Designing a minibinder against a Bacteroidota lactoylglutathione lyase family enzyme

The target is a catechol 2,3-dioxygenase-like enzyme of the lactoylglutathione lyase family, from Bacteroidota, or possibly one domain of it.

Target sequence: MITGLYETHIYVENLQNSIAFYKNILGLEQCRYEEDRKIAFFWIGKPQEAMLGLWEKPKNEIDKRHFAFRCDKEYILNESVDFLKAHDLKPYNFLKNGSEQPMVFAWMPAVAIYFLDPDGHQLEFISILEGNARPELGVISFEEWERIKT

Starting binder, 79 residues: SQYDYEGMSLAELMELLRRFQEMGGDNKEAIDLVVEINMIIYVLVQSGRWEDNEDAEAREMRAEVYRLLEELLDVIESQ

Co-folded model of the target and the binder:
Amino acid sequence: MITGLYETHIYVENLQNSIAFYKNILGLEQCRYEEDRKIAFFWIGKPQEAMLGLWEKPKNEIDKRHFAFRCDKEYILNESVDFLKAHDLKPYNFLKNGSEQPMVFAWMPAVAIYFLDPDGHQLEFISILEGNARPELGVISFEEWERIKT
Amino acid sequence: SQYDYEGMSLAELMELLRRFQEMGGDNKEAIDLVVEINMIIYVLVQSGRWEDNEDAEAREMRAEVYRLLEELLDVIESQ
């Protein structure tokens, strides 16, 4: 029986630049580094829960990937936007409507915010919300979600 | 309908869909259409293809969104 996703791997153009991003900006704990193979691995969450692998490749071999980090709801809503901006990152929501505010996928339900890593991989902070899924509402603000959730 | 879906931004289109969803209320056919439209948009946006005019599949999926929006409007207007 599958119990979760353990690992994902991405290609990066400059390994040291990406190590600095995932370790020093996002705060992931490095668990492996192999200079000769040009790889670096990081725990996601607590050690041994999940893992991100970075593999250095020439720019033309990098396909942009998407994945999401599970985060606390209050972090996403109250801290994440300022955190990302303080590190010169550009938070955006699913609608790309000029607002930097997190948005709710009513069908999950979940609140999320996006940003890019140095290679243009689309990263996401996401938290599952309490309440019934409302797939007919699509993507809405958290304020609207709080008014209509049941 | 007189809507120019192709001229709308993603945010404008989602606002229109939200308005249609409200007009359709508890009508099950309208709800099913709204859900289908939202999921197609989600797939295109999440894969970075919503505005990709060189990907034939993306163009077909966007055209499907526009067709479903017209069908949804027809359902709303006939209820």

The target's site combines strand residues (His66, Phe105, Tyr114), loop residues (including Phe94, Leu95, Trp107 and Gly138) and helical residues (including Pro135, Glu136, Leu137 and Glu144). The binder meets it with its first and second helices. Each step edits the incumbent, the best design so far, and is compared with it. All structures and outcomes here are computed predictions, untested by experiment.

1. What does L10W/Y42E do to target engagement? It probably weakens it greatly, so the incumbent stays. Originally, the binder's Leu10, in helix 1, touches target Leu95, while Tyr42, in helix 2, rests against target Phe94, Phe105, Trp107 and Met108. The variant cannot be placed reliably on the target. A charged glutamate would suit that hydrophobic patch poorly, and tryptophan may be too bulky, but their effects cannot be separated.

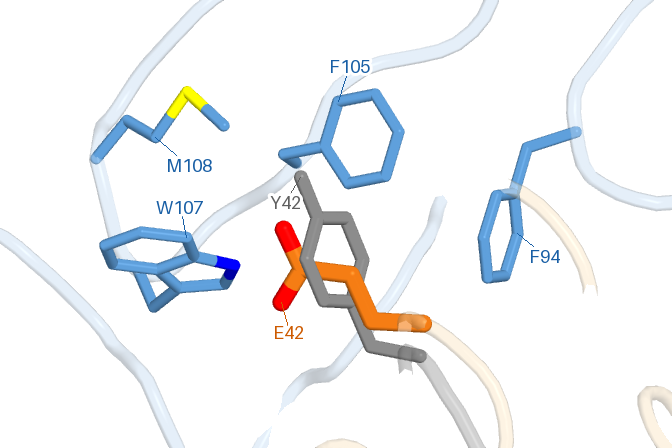
Y42E beside target Phe94, Phe105, Trp107 and Met108, with the old side chain gray, the new one orange and target residues blue. Here and below, any dashes link polar atoms that lie close in one sampled model; the text goes by what most predictions agree on, which may be fewer bonds.

2. Is binding preserved in the Q21R/M39D variant? No, it is predicted to fall, and both edits are dropped. The binder's Gln21 (helix 1) lies against target Glu136, and Met39 (helix 2) against target Trp107. No dependable arrangement emerges for the variant. Arginine could in principle pair with glutamate, whereas aspartate is a poor partner for a tryptophan ring, but either edit may be responsible.

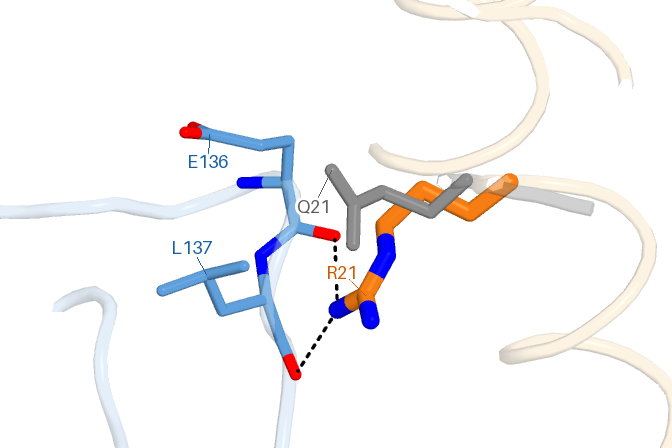
Q21R with target Glu136 and Leu137.

3. Does Y66D damage the interface? No, it likely benefits binding, and it joins the incumbent. The binder's position 66 is in helix 3, where neither tyrosine nor aspartate keeps up any contact with the target. The contacts do not explain the gain.

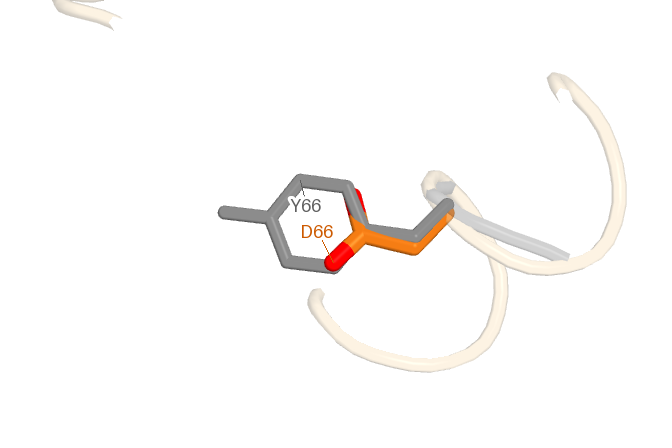
Y66D, with no target residue close enough to draw.

4. Does M14L/V35M make the binder stickier? No, the prediction is far less sticky, and the incumbent stands. The binder's Met14 (helix 1) reaches target Leu95 and Val139, and Val35 (helix 2) sits against target Pro135 and Glu136. After the edits, the binder's placement is uncertain. Both replacements are hydrophobic, which suggests a problem of shape at one or both positions.

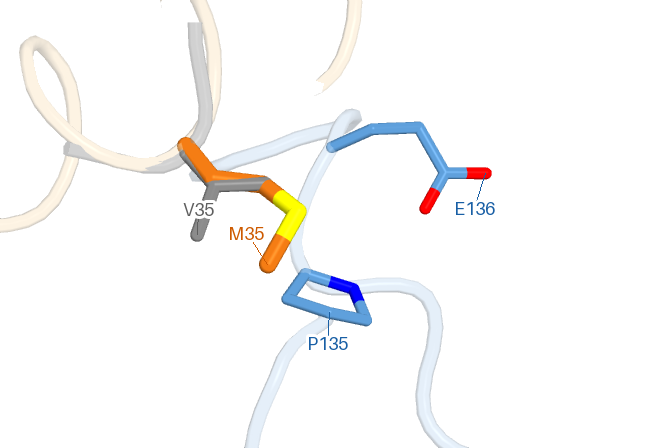
V35M with target Pro135 and Glu136.

5. Suppose V35A were present: would this be a poorer binder? Yes, a much poorer one is predicted, so valine stays. The binder's Ala35 still touches target Pro135 but no longer reaches Glu136. Valine's branched side chain probably fills a space that a lone methyl group cannot.

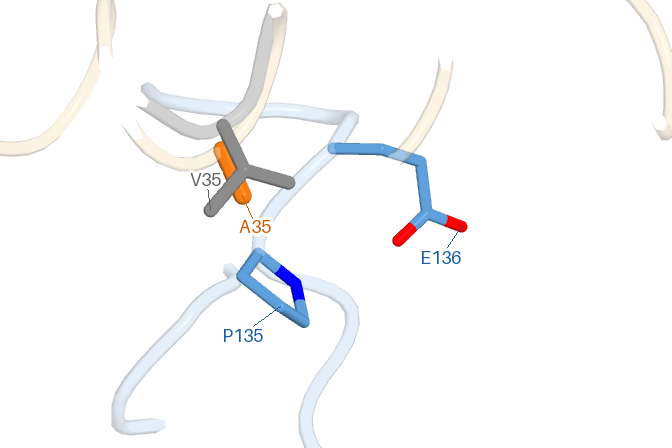
V35A with target Pro135 and Glu136.

6. What is the consequence of N38Q for engagement? It is probably weaker, and the edit is discarded. The binder's Asn38, in helix 2, lies against target Gly138. Glutamine keeps that contact and hydrogen-bonds to the backbone of target Glu136 and Gly138. These bonds do not explain the decline, though the longer side chain may fit awkwardly so near the target's main chain.

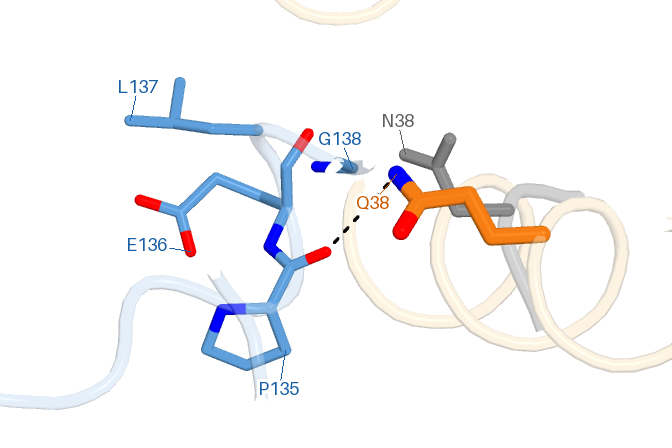
N38Q with target Pro135, Glu136, Leu137 and Gly138.

7. Is binding preserved with M14A? It is predicted to be preserved and improved, so the incumbent now carries Y66D/M14A. Where the binder's methionine touched target Leu95 and Val139, alanine touches only Leu95. A small side chain may let helix 1 settle more comfortably, and alanine also favors helical structure.

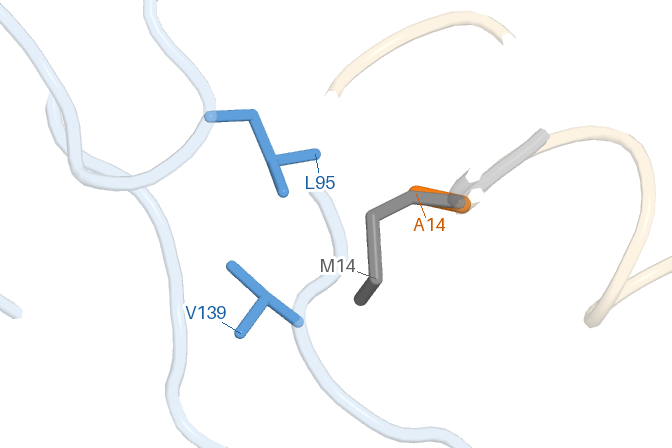
M14A with target Leu95 and Val139.

8. Does V35A damage the interface now that the binder has Ala14? Yes, binding likely suffers, and the edit is left out. Position 35 again keeps target Pro135 and loses Glu136. The binder's Gln21 gains contact with target Leu137, and its Ile31 with Glu136, but these apparently cannot make up for the missing valine.

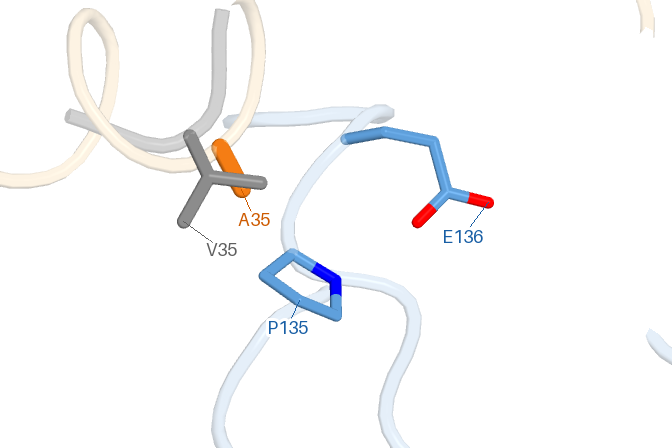
V35A beside target Pro135 and Glu136.

9. Does Q21Y/V34A make the binder stickier? No, it is predicted to be less sticky, and the incumbent remains. The binder's Tyr21 keeps glutamine's contact with target Glu136, adds Leu137 and hydrogen-bonds to Arg134. In helix 2, Ala34 touches Glu136 as valine did, and Ile31 also meets it. However, the binder's Arg18 loses target Leu137, and Asn38 loses a hydrogen bond that it makes to the Pro135 backbone in the incumbent. The new contacts may come at their neighbors' expense.

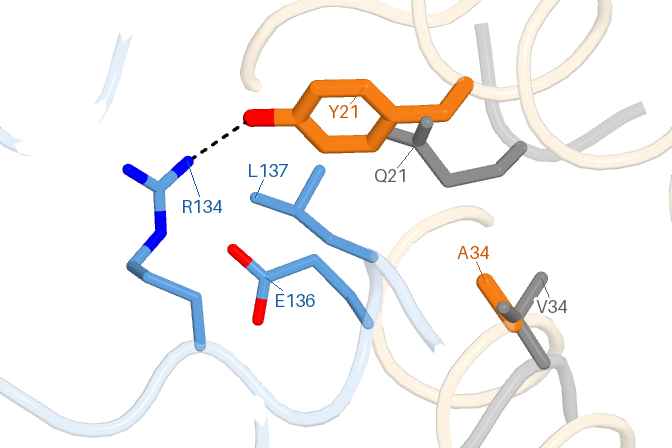
Q21Y/V34A with target Arg134, Glu136 and Leu137.

10. With D74Q, would this become a poorer binder? No, it is expected to be about as good as before, and the incumbent is kept. The binder's position 74, in helix 3, has no lasting target contact as either residue, so removing its charge plausibly matters little.

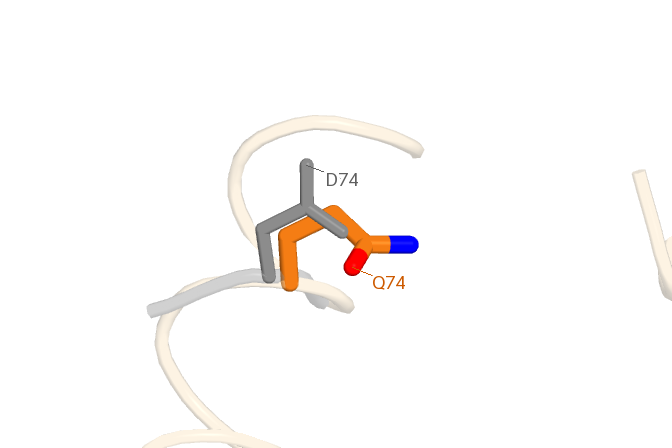
D74Q, with no target residue near enough to draw.

11. What does V34A alone do to engagement? Probably little, so it is not adopted here. The binder's alanine retains valine's contact with target Glu136. Its Gln21 gains target Leu137, while Asn38 loses the bond to the Pro135 backbone. This suggests that the setback in step 9 comes from Tyr21, alone or in combination, and that losing this bond is tolerable.

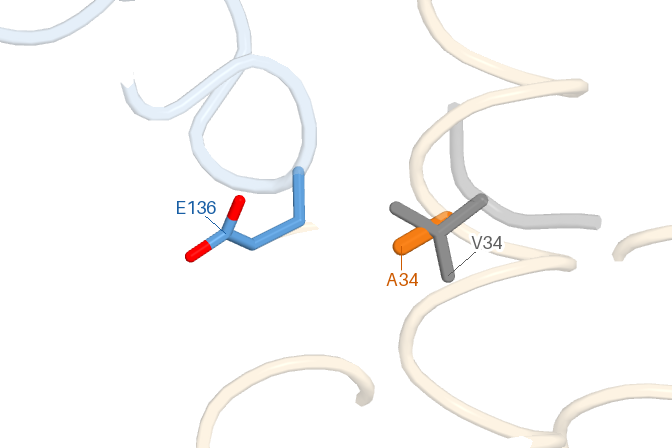
V34A with target Glu136.

12. Is binding preserved in the Q21R/V45F variant? No, it is predicted to drop sharply, and neither edit is kept. The binder's Arg21 touches target Glu136 as glutamine did, without a salt bridge. In helix 2, Val45 contacts target Phe94; phenylalanine adds Lys96 and Tyr114, and the binder's Ile41 also meets Phe94. Meanwhile Ala14 loses target Leu95, and Arg18 loses both Leu137 and its salt bridge to Glu144. The added bulk may lever helix 1 away, though neither edit is isolated.

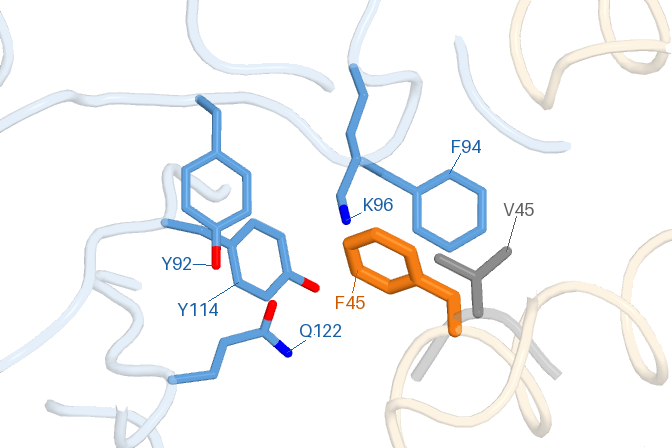
V45F with target Tyr92, Phe94, Lys96, Tyr114 and Gln122.

13. Does I31T damage the interface? No, binding likely holds, and the incumbent is unchanged. At the binder's position 31, in helix 2, isoleucine and threonine both only graze target Glu136. So marginal a contact seems to accept either a nonpolar or a polar side chain.

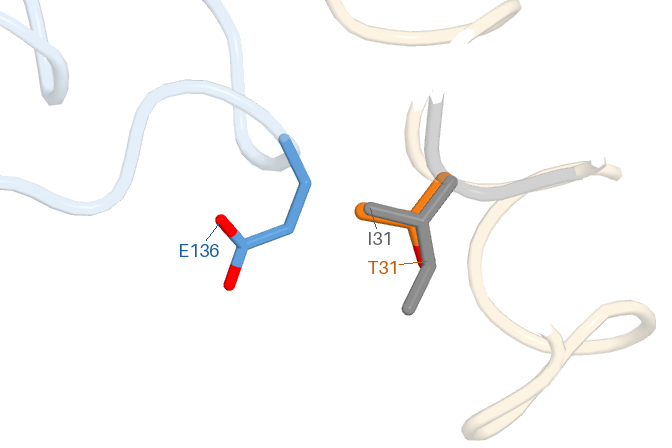
I31T with target Glu136.

14. Does E77Q make the binder stickier? No, it is predicted to be about equally sticky, so glutamate stays. The binder's position 77, near the end of helix 3, makes no sustained target contact before or after, consistent with its charge being unimportant.

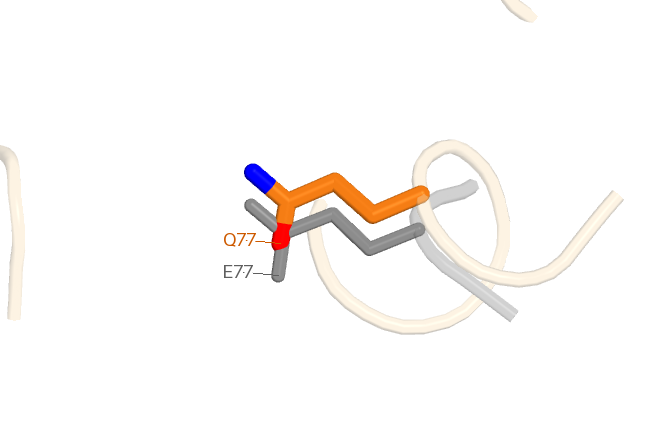
E77Q, with no target residue close enough to show.

15. Suppose Y42T were present: would this be a poorer binder? Yes, far poorer by prediction, and tyrosine is retained. The binder's threonine reaches only target Phe94, giving up Phe105, Trp107 and Met108. A broad aromatic ring appears necessary to cover this patch, which also fits the result with glutamate in step 1.

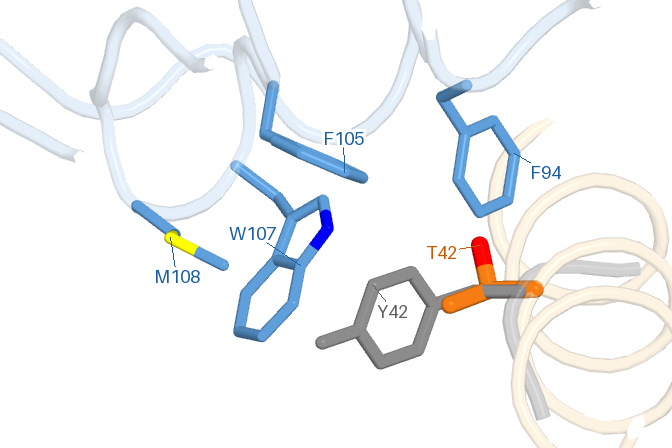
Y42T with target Phe94, Phe105, Trp107 and Met108.

16. What is the consequence of L10Q for engagement? It is probably weaker, so leucine stays. The binder's glutamine keeps leucine's contact with target Leu95 and adds a hydrogen bond to the Phe94 backbone. That bond may not repay the cost of putting a polar amide against a hydrophobic side chain.

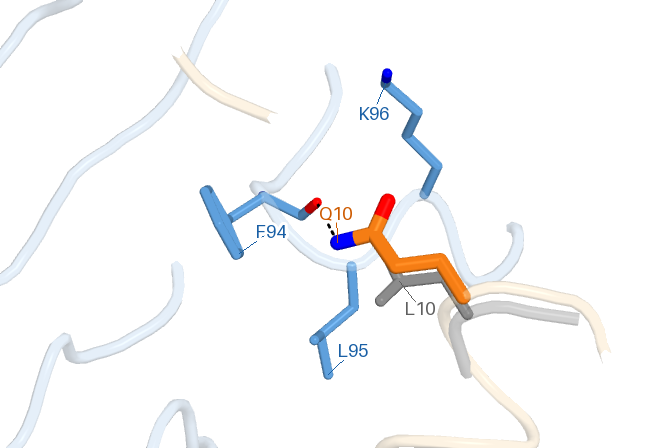
L10Q with target Phe94, Leu95 and Lys96.

17. Is binding preserved with L17V/V34A? It is predicted to improve, and this variant becomes the incumbent. The binder's position 17, in helix 1, has no persistent target contact as leucine or valine. Ala34 still touches target Glu136, and Ile31 gains a firmer contact there. Since V34A alone changes little, the gain seems to need L17V, alone or with Ala34. Altered packing within the binder is possible, but the contacts do not establish a cause.

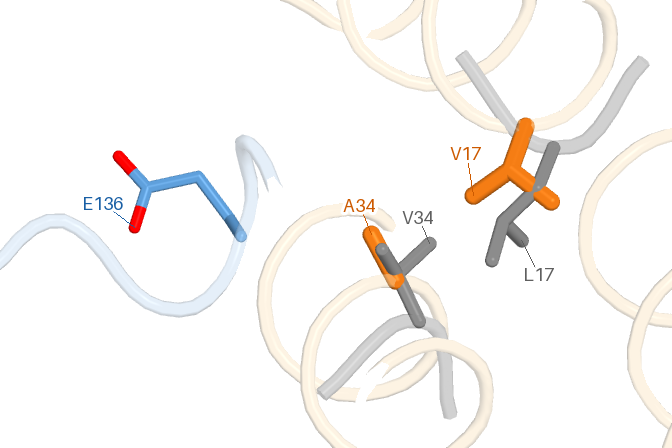
L17V/V34A with target Glu136.

The best design overall carries M14A/L17V/V34A/Y66D. It is predicted to bind far better than the starting design, and its interface is modelled with confidence.

Final sequence: SQYDYEGMSLAELAELVRRFQEMGGDNKEAIDLAVEINMIIYVLVQSGRWEDNEDAEAREMRAEVDRLLEELLDVIESQ

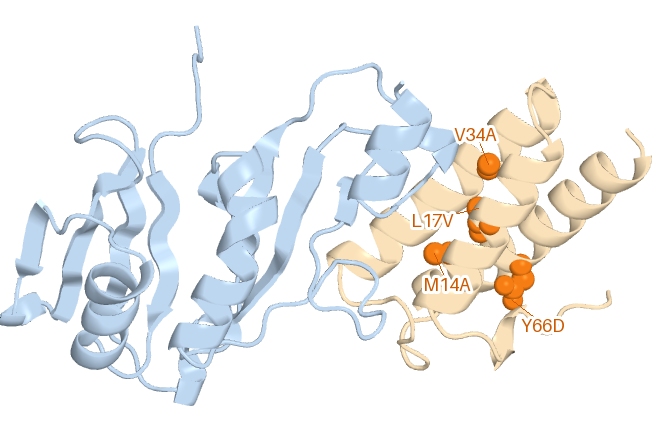
The final complex, with the target pale blue, the binder pale orange and side chains that differ from the start as orange spheres.

The predictions favor a binder that covers the target's aromatic patch with a large ring: Tyr42 against Phe94, Phe105 and Trp107. Beside it, the binder's Met39 meets Trp107, Val45 meets Phe94, and Gln46 hydrogen-bonds to His66, although none of these is tested alone. Along target Pro135 to Gly138, the predictions favor a compact, branched Val35 and a short, polar Asn38 that bonds to the backbone. The binder's positions 31 and 34 are more forgiving.

On helix 1, the predictions favor hydrophobic Leu10 and small Ala14 against target Leu95, with Gln21 beside Glu136 and Arg18 keeping its salt bridge to Glu144. Away from direct contact, they favor Asp66 and, alongside Ala34, Val17. They argue against shrinking the binder's residues 35 or 42, lengthening 38 or making 10 polar. Extra bulk at 21 or 45 and charge against the aromatic patch are also suspect, though seen only in paired edits. An added hydrogen bond or contact is no reason by itself to expect stronger binding at this site.